# Reading a nanobody interface, one swap at a time

Our target is an OmpR/PhoB-type domain-containing protein from Bacillota: MDSNARTASIDGCELKLKNKEFELLLFLLRHPNQVFSREDLYEMIWGLESMGDNITVAVHINRLREKIEKDPSEPEYIQTVWGVGYRLRIV

Our starting binder is a nanobody: QVQLQESGGGLVQAGGSLRLSCAVSGSTSNIYATGWYRQAPGKQREFVASILTDGTTDYRDSVKGRFTISRDNAKNTVYLQMNSLKPEDTAVYYCNAVELRLGYYFHLTRYWGQGTQVTVSS

Backbone model:
Amino acid sequence: MDSNARTASIDGCELKLKNKEFELLLFLLRHPNQVFSREDLYEMIWGLESMGDNITVAVHINRLREKIEKDPSEPEYIQTVWGVGYRLRIV
Amino acid sequence: QVQLQESGGGLVQAGGSLRLSCAVSGSTSNIYATGWYRQAPGKQREFVASILTDGTTDYRDSVKGRFTISRDNAKNTVYLQMNSLKPEDTAVYYCNAVELRLGYYFHLTRYWGQGTQVTVSS
Repeated sequence: MDSNARTASIDGCELKLKNKEFELLLFLLRHPNQVFSREDLYEMIWGLESMGDNITVAVHINRLREKIEKDPSEPEYIQTVWGVGYRLRIV
Repeated sequence: QVQLQESGGGLVQAGGSLRLSCAVSGSTSNIYATGWYRQAPGKQREFVASILTDGTTDYRDSVKGRFTISRDNAKNTVYLQMNSLKPEDTAVYYCNAVELRLGYYFHLTRYWGQGTQVTVSS
């Protein structure tokens, strides 16, 4: 919903990000090139007390890729480090 | 606005070295990262190396150990030292900079130089 969306701009193109999508992207931007497991990202974005699961992180990563990657199936910025987790390389 | 001007490209034999330079000017206070990309004919532009404001570097796997990115803050210049060059390194090399403004919203803007040709003959 628009009331839950935050605005971002990449190269002049406005993007509407849900609150948790924005928080996730911002966290990764503050820790560029660092690899975080799904468990780490869940704790950082949803908190230690949350009862959710790691599927929540994967869904949000996919949604971010749909919004910021030229080709979400071949991501340039939000990279999967297989067996470890995710990292952001945006340069 | 940020302006980027590359120099140092040319023709070199395999095994040789080149140093690319990128002069960065304009409004530089919000630069998040600078780096180098390259583009060979018929291919997509690909990441080569980056350097963050804190000096942290990253490299494309195929150039690790051969290329070194560095920055001279006094000259506002970013360098790419390319050693042990191979014919597959032949490309137009582009300097880029990423400006990031954070707040309630964020704006990320990438600036690109004009490119400099690097040709590695066998």

Let's look at the site, numbering each chain sequentially rather than by an antibody scheme. The binder's CDR3 runs along a target strand, pairing backbones with Ser9 and Asp11, and reaches a greasy helical patch formed by Phe22, Leu25, Leu26 and Leu29. Nearby, the binder's framework and CDR residues gather around the end of the target chain, from Arg87 to Val91.

Every structure and outcome here comes from computation, with no affinity measured. We compare each mutant with the best so far, which we call the working design.

## 1. A33V

Introducing A33V into the binder leaves its predicted affinity about unchanged. In CDR1, Ala33 rests against the target's Val91, and the larger valine also reaches Ile90. Other contacts shuffle, including the loss of a hydrogen bond from the binder's Tyr32 to the backbone of the target's Leu29. We keep alanine.

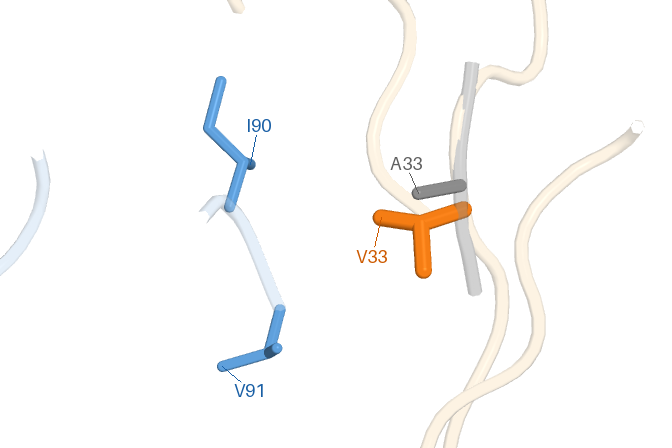
A33V beside the target's Ile90 and Val91, with the old side chain gray, the new one orange and target residues blue. In every panel, a dashed line is a polar contact in that particular model; some don't hold up in repeat predictions, and the text doesn't count them.

## 2. L108F

For binding to the target, L108F is predicted to be severely detrimental. Leu108 in CDR3 makes backbone hydrogen bonds with the target's Ser9 and Asp11, while its side chain lies against Ile10 and Ile90. With phenylalanine, no reliable complex emerges. Perhaps a rigid ring fits too poorly to let the backbones pair.

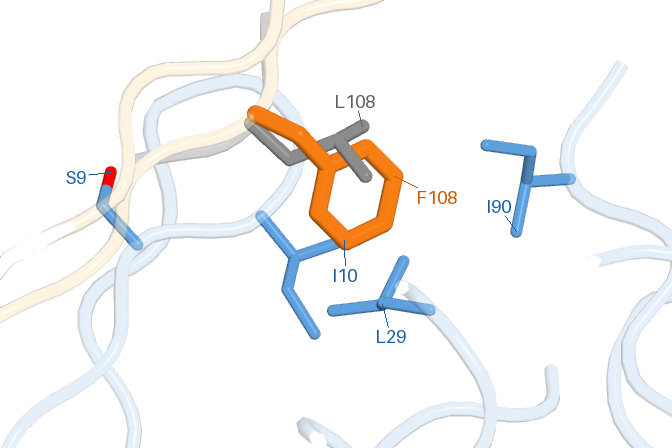
L108F with the target's Ser9, Ile10, Leu29 and Ile90.

## 3. D58H

If this binder is edited by D58H, it is expected to bind much less strongly. Asp58 in CDR2 forms salt bridges with the target's Arg87 and Arg89. Histidine removes the negative charge, which plausibly explains why the mutant finds no convincing placement.

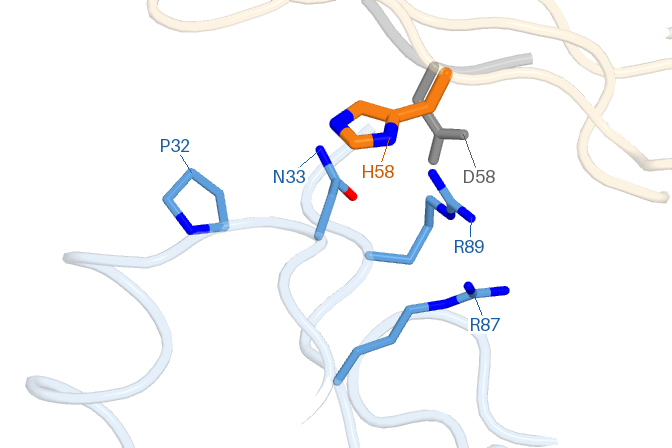
D58H with the target's Pro32, Asn33, Arg87 and Arg89.

## 4. G35D

Once G35D is in the sequence, predicted affinity is far lower. Gly35 in CDR1 only grazes the target's Val91, and with aspartate the binding mode becomes uncertain. Extra bulk or charge may be hard to accommodate in this particular arrangement of the interface.

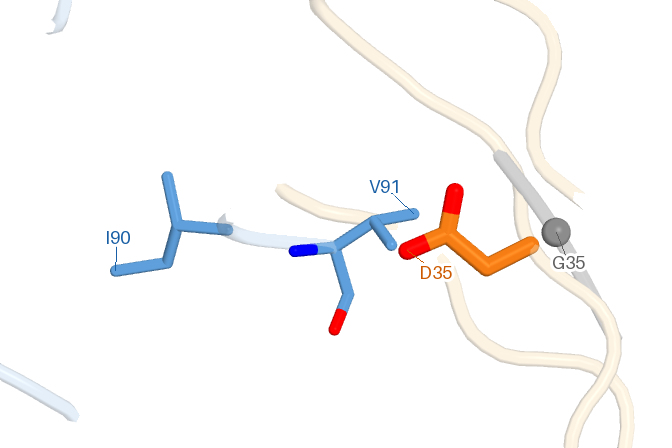
G35D laid onto the earlier design's pose, beside the target's Ile90 and Val91.

## 5. Y32F

On this prediction, Y32F would make binding much weaker. The binder's Tyr32, in CDR1, leans on the target's Leu29 and Pro32 and hydrogen-bonds to the Leu29 backbone. Phenylalanine lacks the hydroxyl and gives no dependable complex. It's tempting to blame that bond, but A33V loses it at no apparent cost, so the explanation is incomplete.

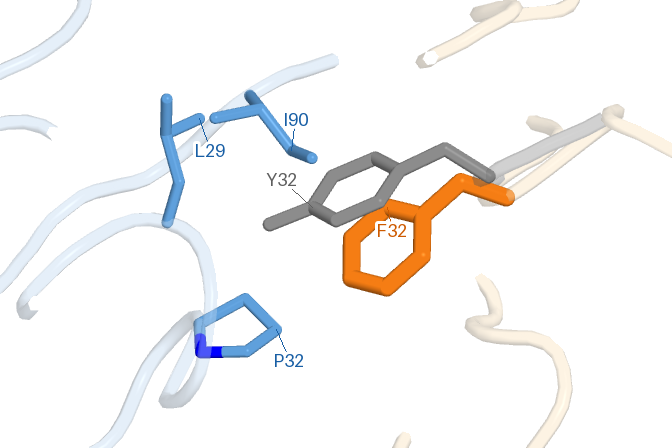
Y32F with the target's Leu29, Pro32 and Ile90.

## 6. G35L

Introducing G35L into the binder sharply decreases its predicted affinity. Glycine's glancing contact with the target's Val91 gives way to a complex we cannot place with confidence. Since greasy leucine fares as badly as aspartate, limited room in this working design seems a likelier cause than charge.

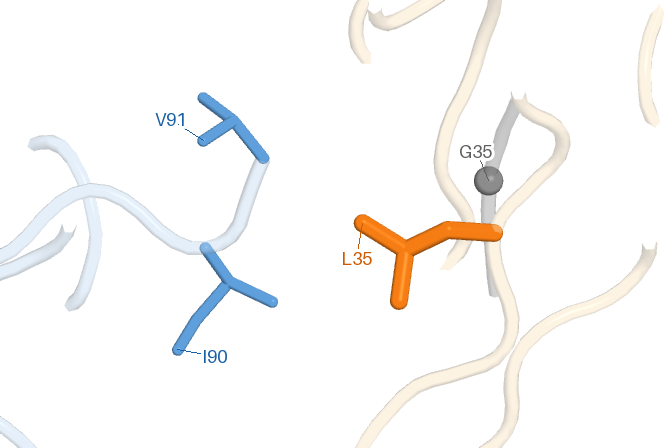
G35L beside the target's Ile90 and Val91.

## 7. V98I

For binding to the target, V98I is predicted to be roughly neutral. Val98 in CDR3 touches the target's Val91, and isoleucine extends to Ile90. The binder's Arg110 gains a hydrogen bond to the Val91 backbone, but its Tyr32 loses the bond to Leu29, and its Phe47 and Asp58 let go of Arg89 and Arg87, respectively. We stay with the starting sequence.

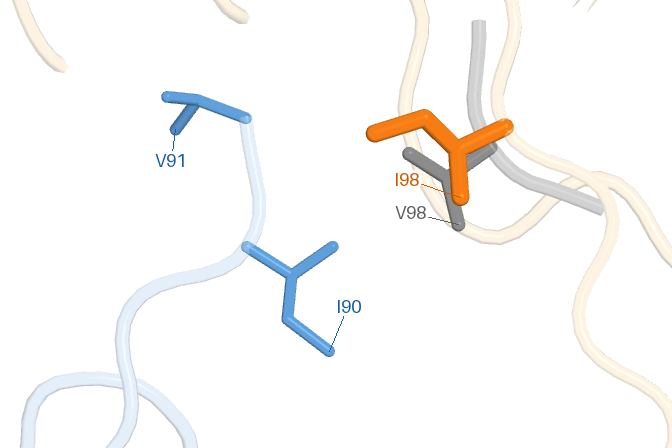
V98I beside the target's Ile90 and Val91.

## 8. F106I

If this binder is edited by F106I, it is expected to bind far more strongly. Phe106 in CDR3 sits against the target's Ala8, Phe22, Leu25 and Leu29, with a backbone hydrogen bond to Ser9. Isoleucine keeps all of that, adds Leu26 and pairs with the Thr7 backbone too. The binder's Leu100 also settles onto the target's Leu29.

Why would a smaller residue do more? Beta-branched side chains favor strand conformations, so isoleucine may suit both the backbone pairing and the shape of the patch. This becomes our working design.

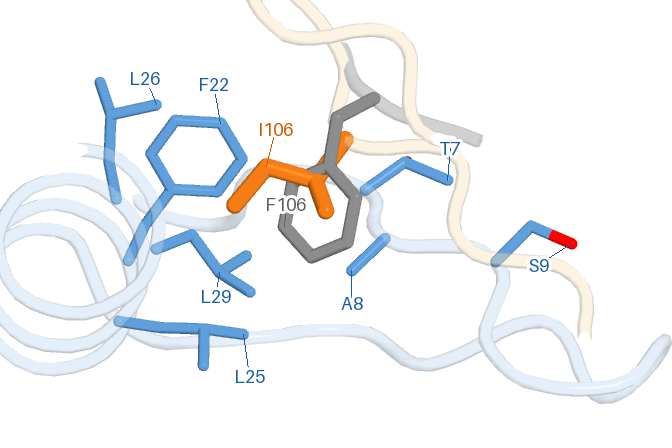
F106I with the target's Thr7, Ala8, Ser9, Phe22, Leu25, Leu26 and Leu29.

## 9. S50G

Once S50G is in the sequence, predicted affinity is essentially unchanged. Ser50 in CDR2 contacts the target's Val91, which glycine hardly reaches, while the binder's Arg110 picks up a hydrogen bond to that valine's backbone. The serine side chain seems to contribute little, though we retain it.

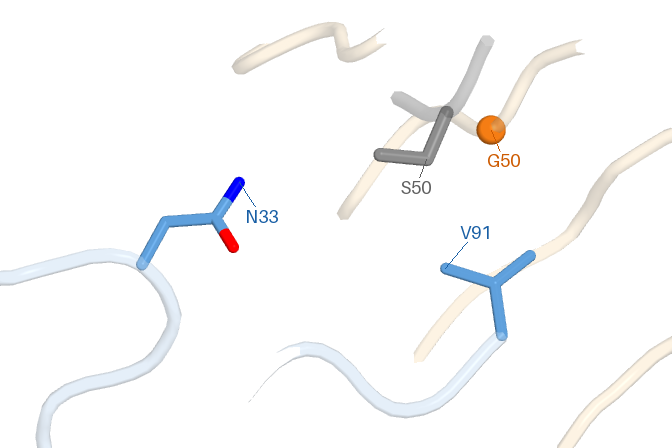
S50G with the target's Asn33 and Val91.

## 10. V98M

On this prediction, V98M would make binding weaker. Where the binder's Val98 meets the target's Val91, methionine also reaches Tyr77 and Ile90, and the binder's Ala33 and Leu52 join in against Ile90. So we have more contact and a poorer result, which the contacts don't explain. One possibility is that compact, branched valine and isoleucine fit better than a flexible chain.

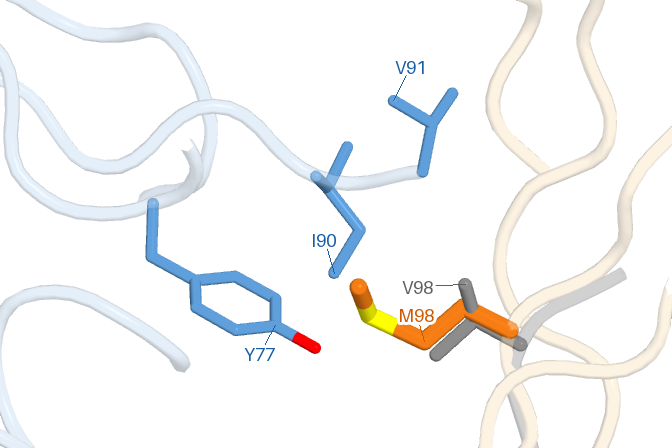
V98M with the target's Tyr77, Ile90 and Val91.

## 11. Y104M

Introducing Y104M into the binder leaves its predicted affinity much the same. Tyr104 in CDR3 lies against the target's Arg6 and hydrogen-bonds to it through the binder's backbone. Methionine keeps the bond and gives up the packing, suggesting that the ring matters little. The working design stands.

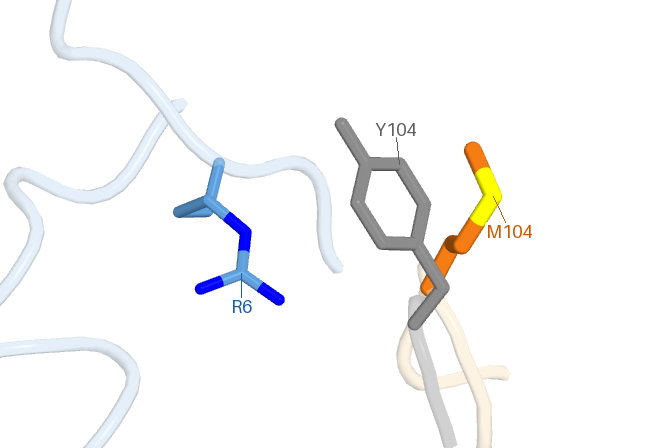
Y104M beside the target's Arg6.

## 12. L108K

For binding to the target, L108K is predicted to be highly detrimental. In the working design, the binder's Leu108 still pairs with the target's Ser9 and Asp11 and nestles against Ile10. Lysine yields no trustworthy complex, possibly because it brings a long, charged chain to a spot shaped for leucine.

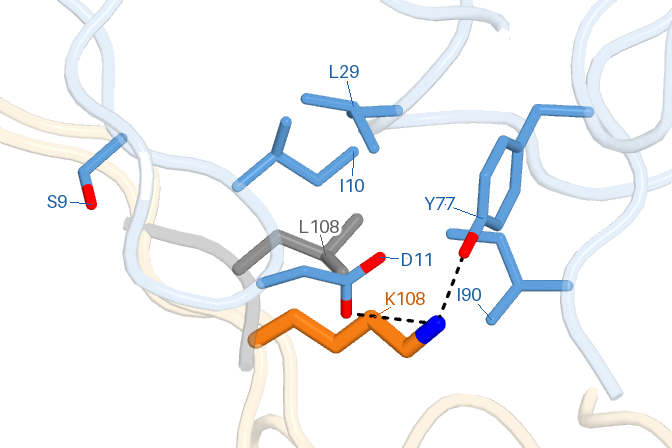
L108K with the target's Ser9, Ile10, Asp11, Leu29, Tyr77 and Ile90.

## 13. L108R

If this binder is edited by L108R, it is expected to bind far less strongly. You might imagine arginine pairing with the target's Asp11, but no credible complex replaces leucine's backbone bonds and Ile10 contact. Together with phenylalanine and lysine, this suggests the position needs both modest size and aliphatic character.

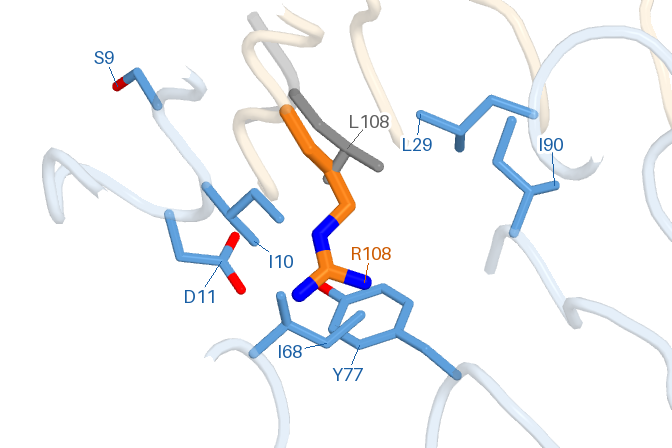
L108R laid onto the earlier design's pose, with the target's Ser9, Ile10, Asp11, Leu29, Ile68, Tyr77 and Ile90.

## 14. Y104E

Once Y104E is in the sequence, predicted affinity is about where it was. Glutamate preserves the backbone hydrogen bond to the target's Arg6 and loses tyrosine's packing. Despite the opposite charges, no salt bridge appears, and we leave the swap behind.

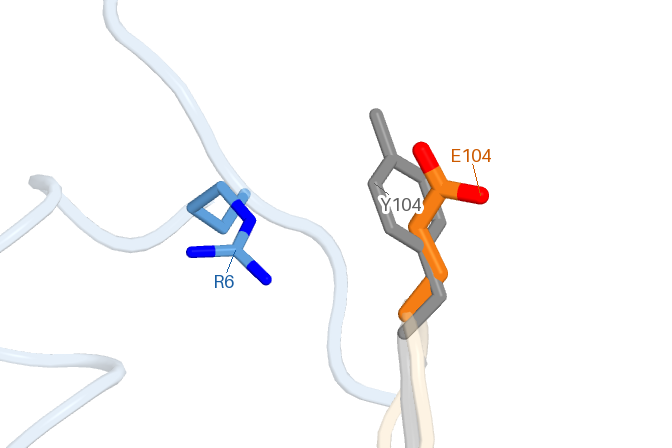
Y104E beside the target's Arg6.

## 15. Y104P

On this prediction, Y104P would make little difference to binding. Proline loses both the packing and the hydrogen bond with the target's Arg6, and merely brushes Phe22. The binder's Arg110 gains a bond to the target's Val91 backbone. Even the backbone link to Arg6 looks dispensable, but with no benefit, tyrosine stays.

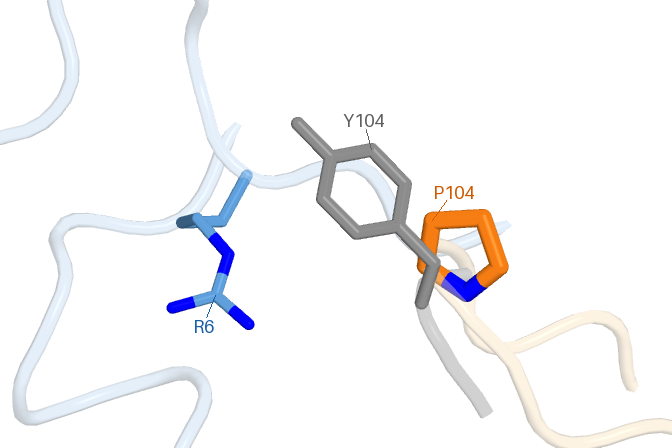
Y104P beside the target's Arg6.

## 16. Y105V

Introducing Y105V into the binder leaves its predicted affinity nearly unchanged. Tyr105 in CDR3 rests on the target's Thr7, and valine does the same. A small side chain is apparently enough here. We keep the working design as it is.

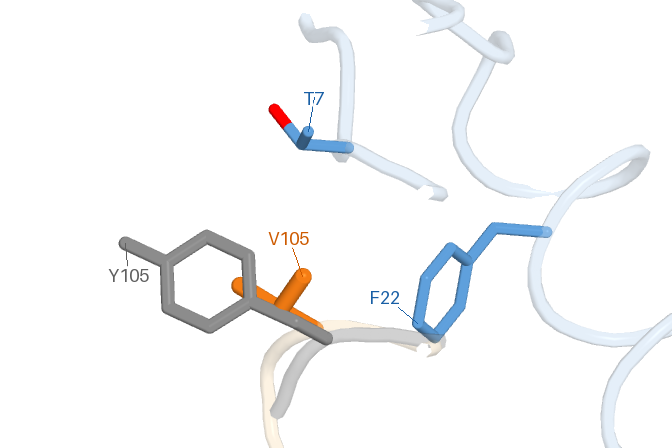
Y105V with the target's Thr7 and Phe22.

## 17. Y32R

For binding to the target, Y32R is predicted to be beneficial. By now the binder's Tyr32 lies against the target's Pro32 and Ile90, without its original hydrogen bond. Arginine makes no lasting contact of its own. The gains come in the binder's framework, where Tyr37 meets the target's Glu76 and Arg45 forms a salt bridge with it, although Arg45 also approaches the target's like-charged Lys70.

Perhaps releasing the ring lets the binder settle differently. Y32F also kept a ring here and was tested before F106I, so the two results aren't directly comparable. We carry Y32R forward.

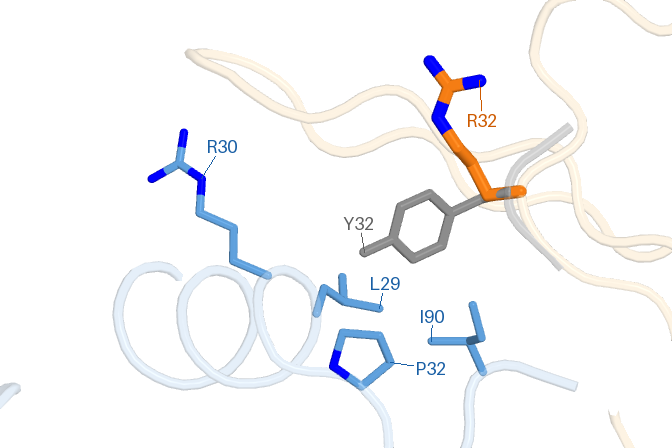
Y32R with the target's Leu29, Arg30, Pro32 and Ile90.

## 18. G35D

If this binder is edited by G35D, it is expected to bind about as strongly. Aspartate now sits against the target's Val91, which glycine only skims, and the binder's Arg110 touches that valine too. The binder's Tyr37 loses its Glu76 contact and its bond to the Val91 backbone, while its Arg45 escapes the close approach to Lys70.

Remember that this same swap is very costly in the starting sequence. F106I and Y32R may have made the interface more accommodating, though we can't separate their roles. Glycine stays.

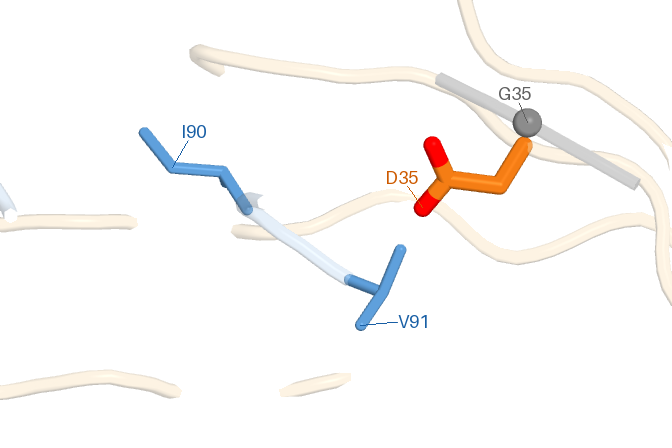
G35D beside the target's Ile90 and Val91.

## What this target wants

The best design overall carries Y32R + F106I: QVQLQESGGGLVQAGGSLRLSCAVSGSTSNIRATGWYRQAPGKQREFVASILTDGTTDYRDSVKGRFTISRDNAKNTVYLQMNSLKPEDTAVYYCNAVELRLGYYIHLTRYWGQGTQVTVSS

Its modelled interface is confident, and its predicted binding is far better than at the start.

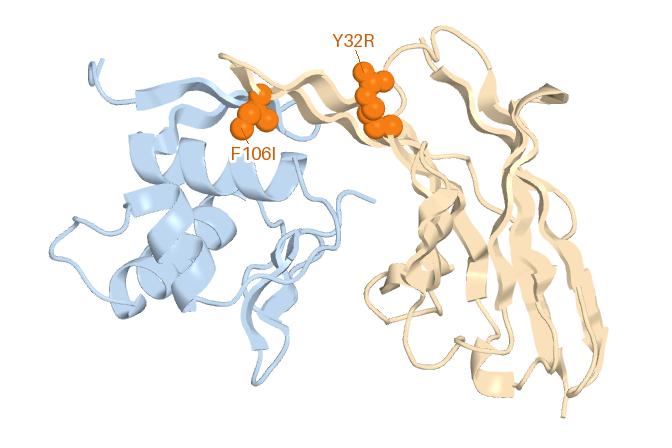
The whole final complex, with the target pale blue, the binder pale orange and the side chains that differ from the start as orange spheres.

So what do the predictions favor? First, a CDR3 that pairs with the target's backbone at Ser9 and Asp11. Binder position 106 does best with branched, aliphatic isoleucine against the target's helical patch, with the binder's Leu100 and Leu102 alongside. Position 108 favors leucine over every aromatic or positively charged replacement tried.

Second, they favor complementary charges, with the binder's Asp58 facing the target's Arg87. In the best design, the binder's Arg45 also pairs with the target's Glu76, and its Arg110 with Asp11 and Glu76, though neither arginine is tested by a swap.

Third, they favor compact side chains around the target's Ile90 and Val91: valine or isoleucine at binder position 98, and glycine as the safest choice at 35. Position 32 prefers arginine to tyrosine once Ile106 is present, apparently for indirect reasons, while 33, 50, 104 and 105 tolerate the swaps tried.

The predictions argue against removing the charge at 58, crowding 108 or putting methionine at 98. They also warn us against assuming that more contact means a better design, or that a swap behaves the same way in every background.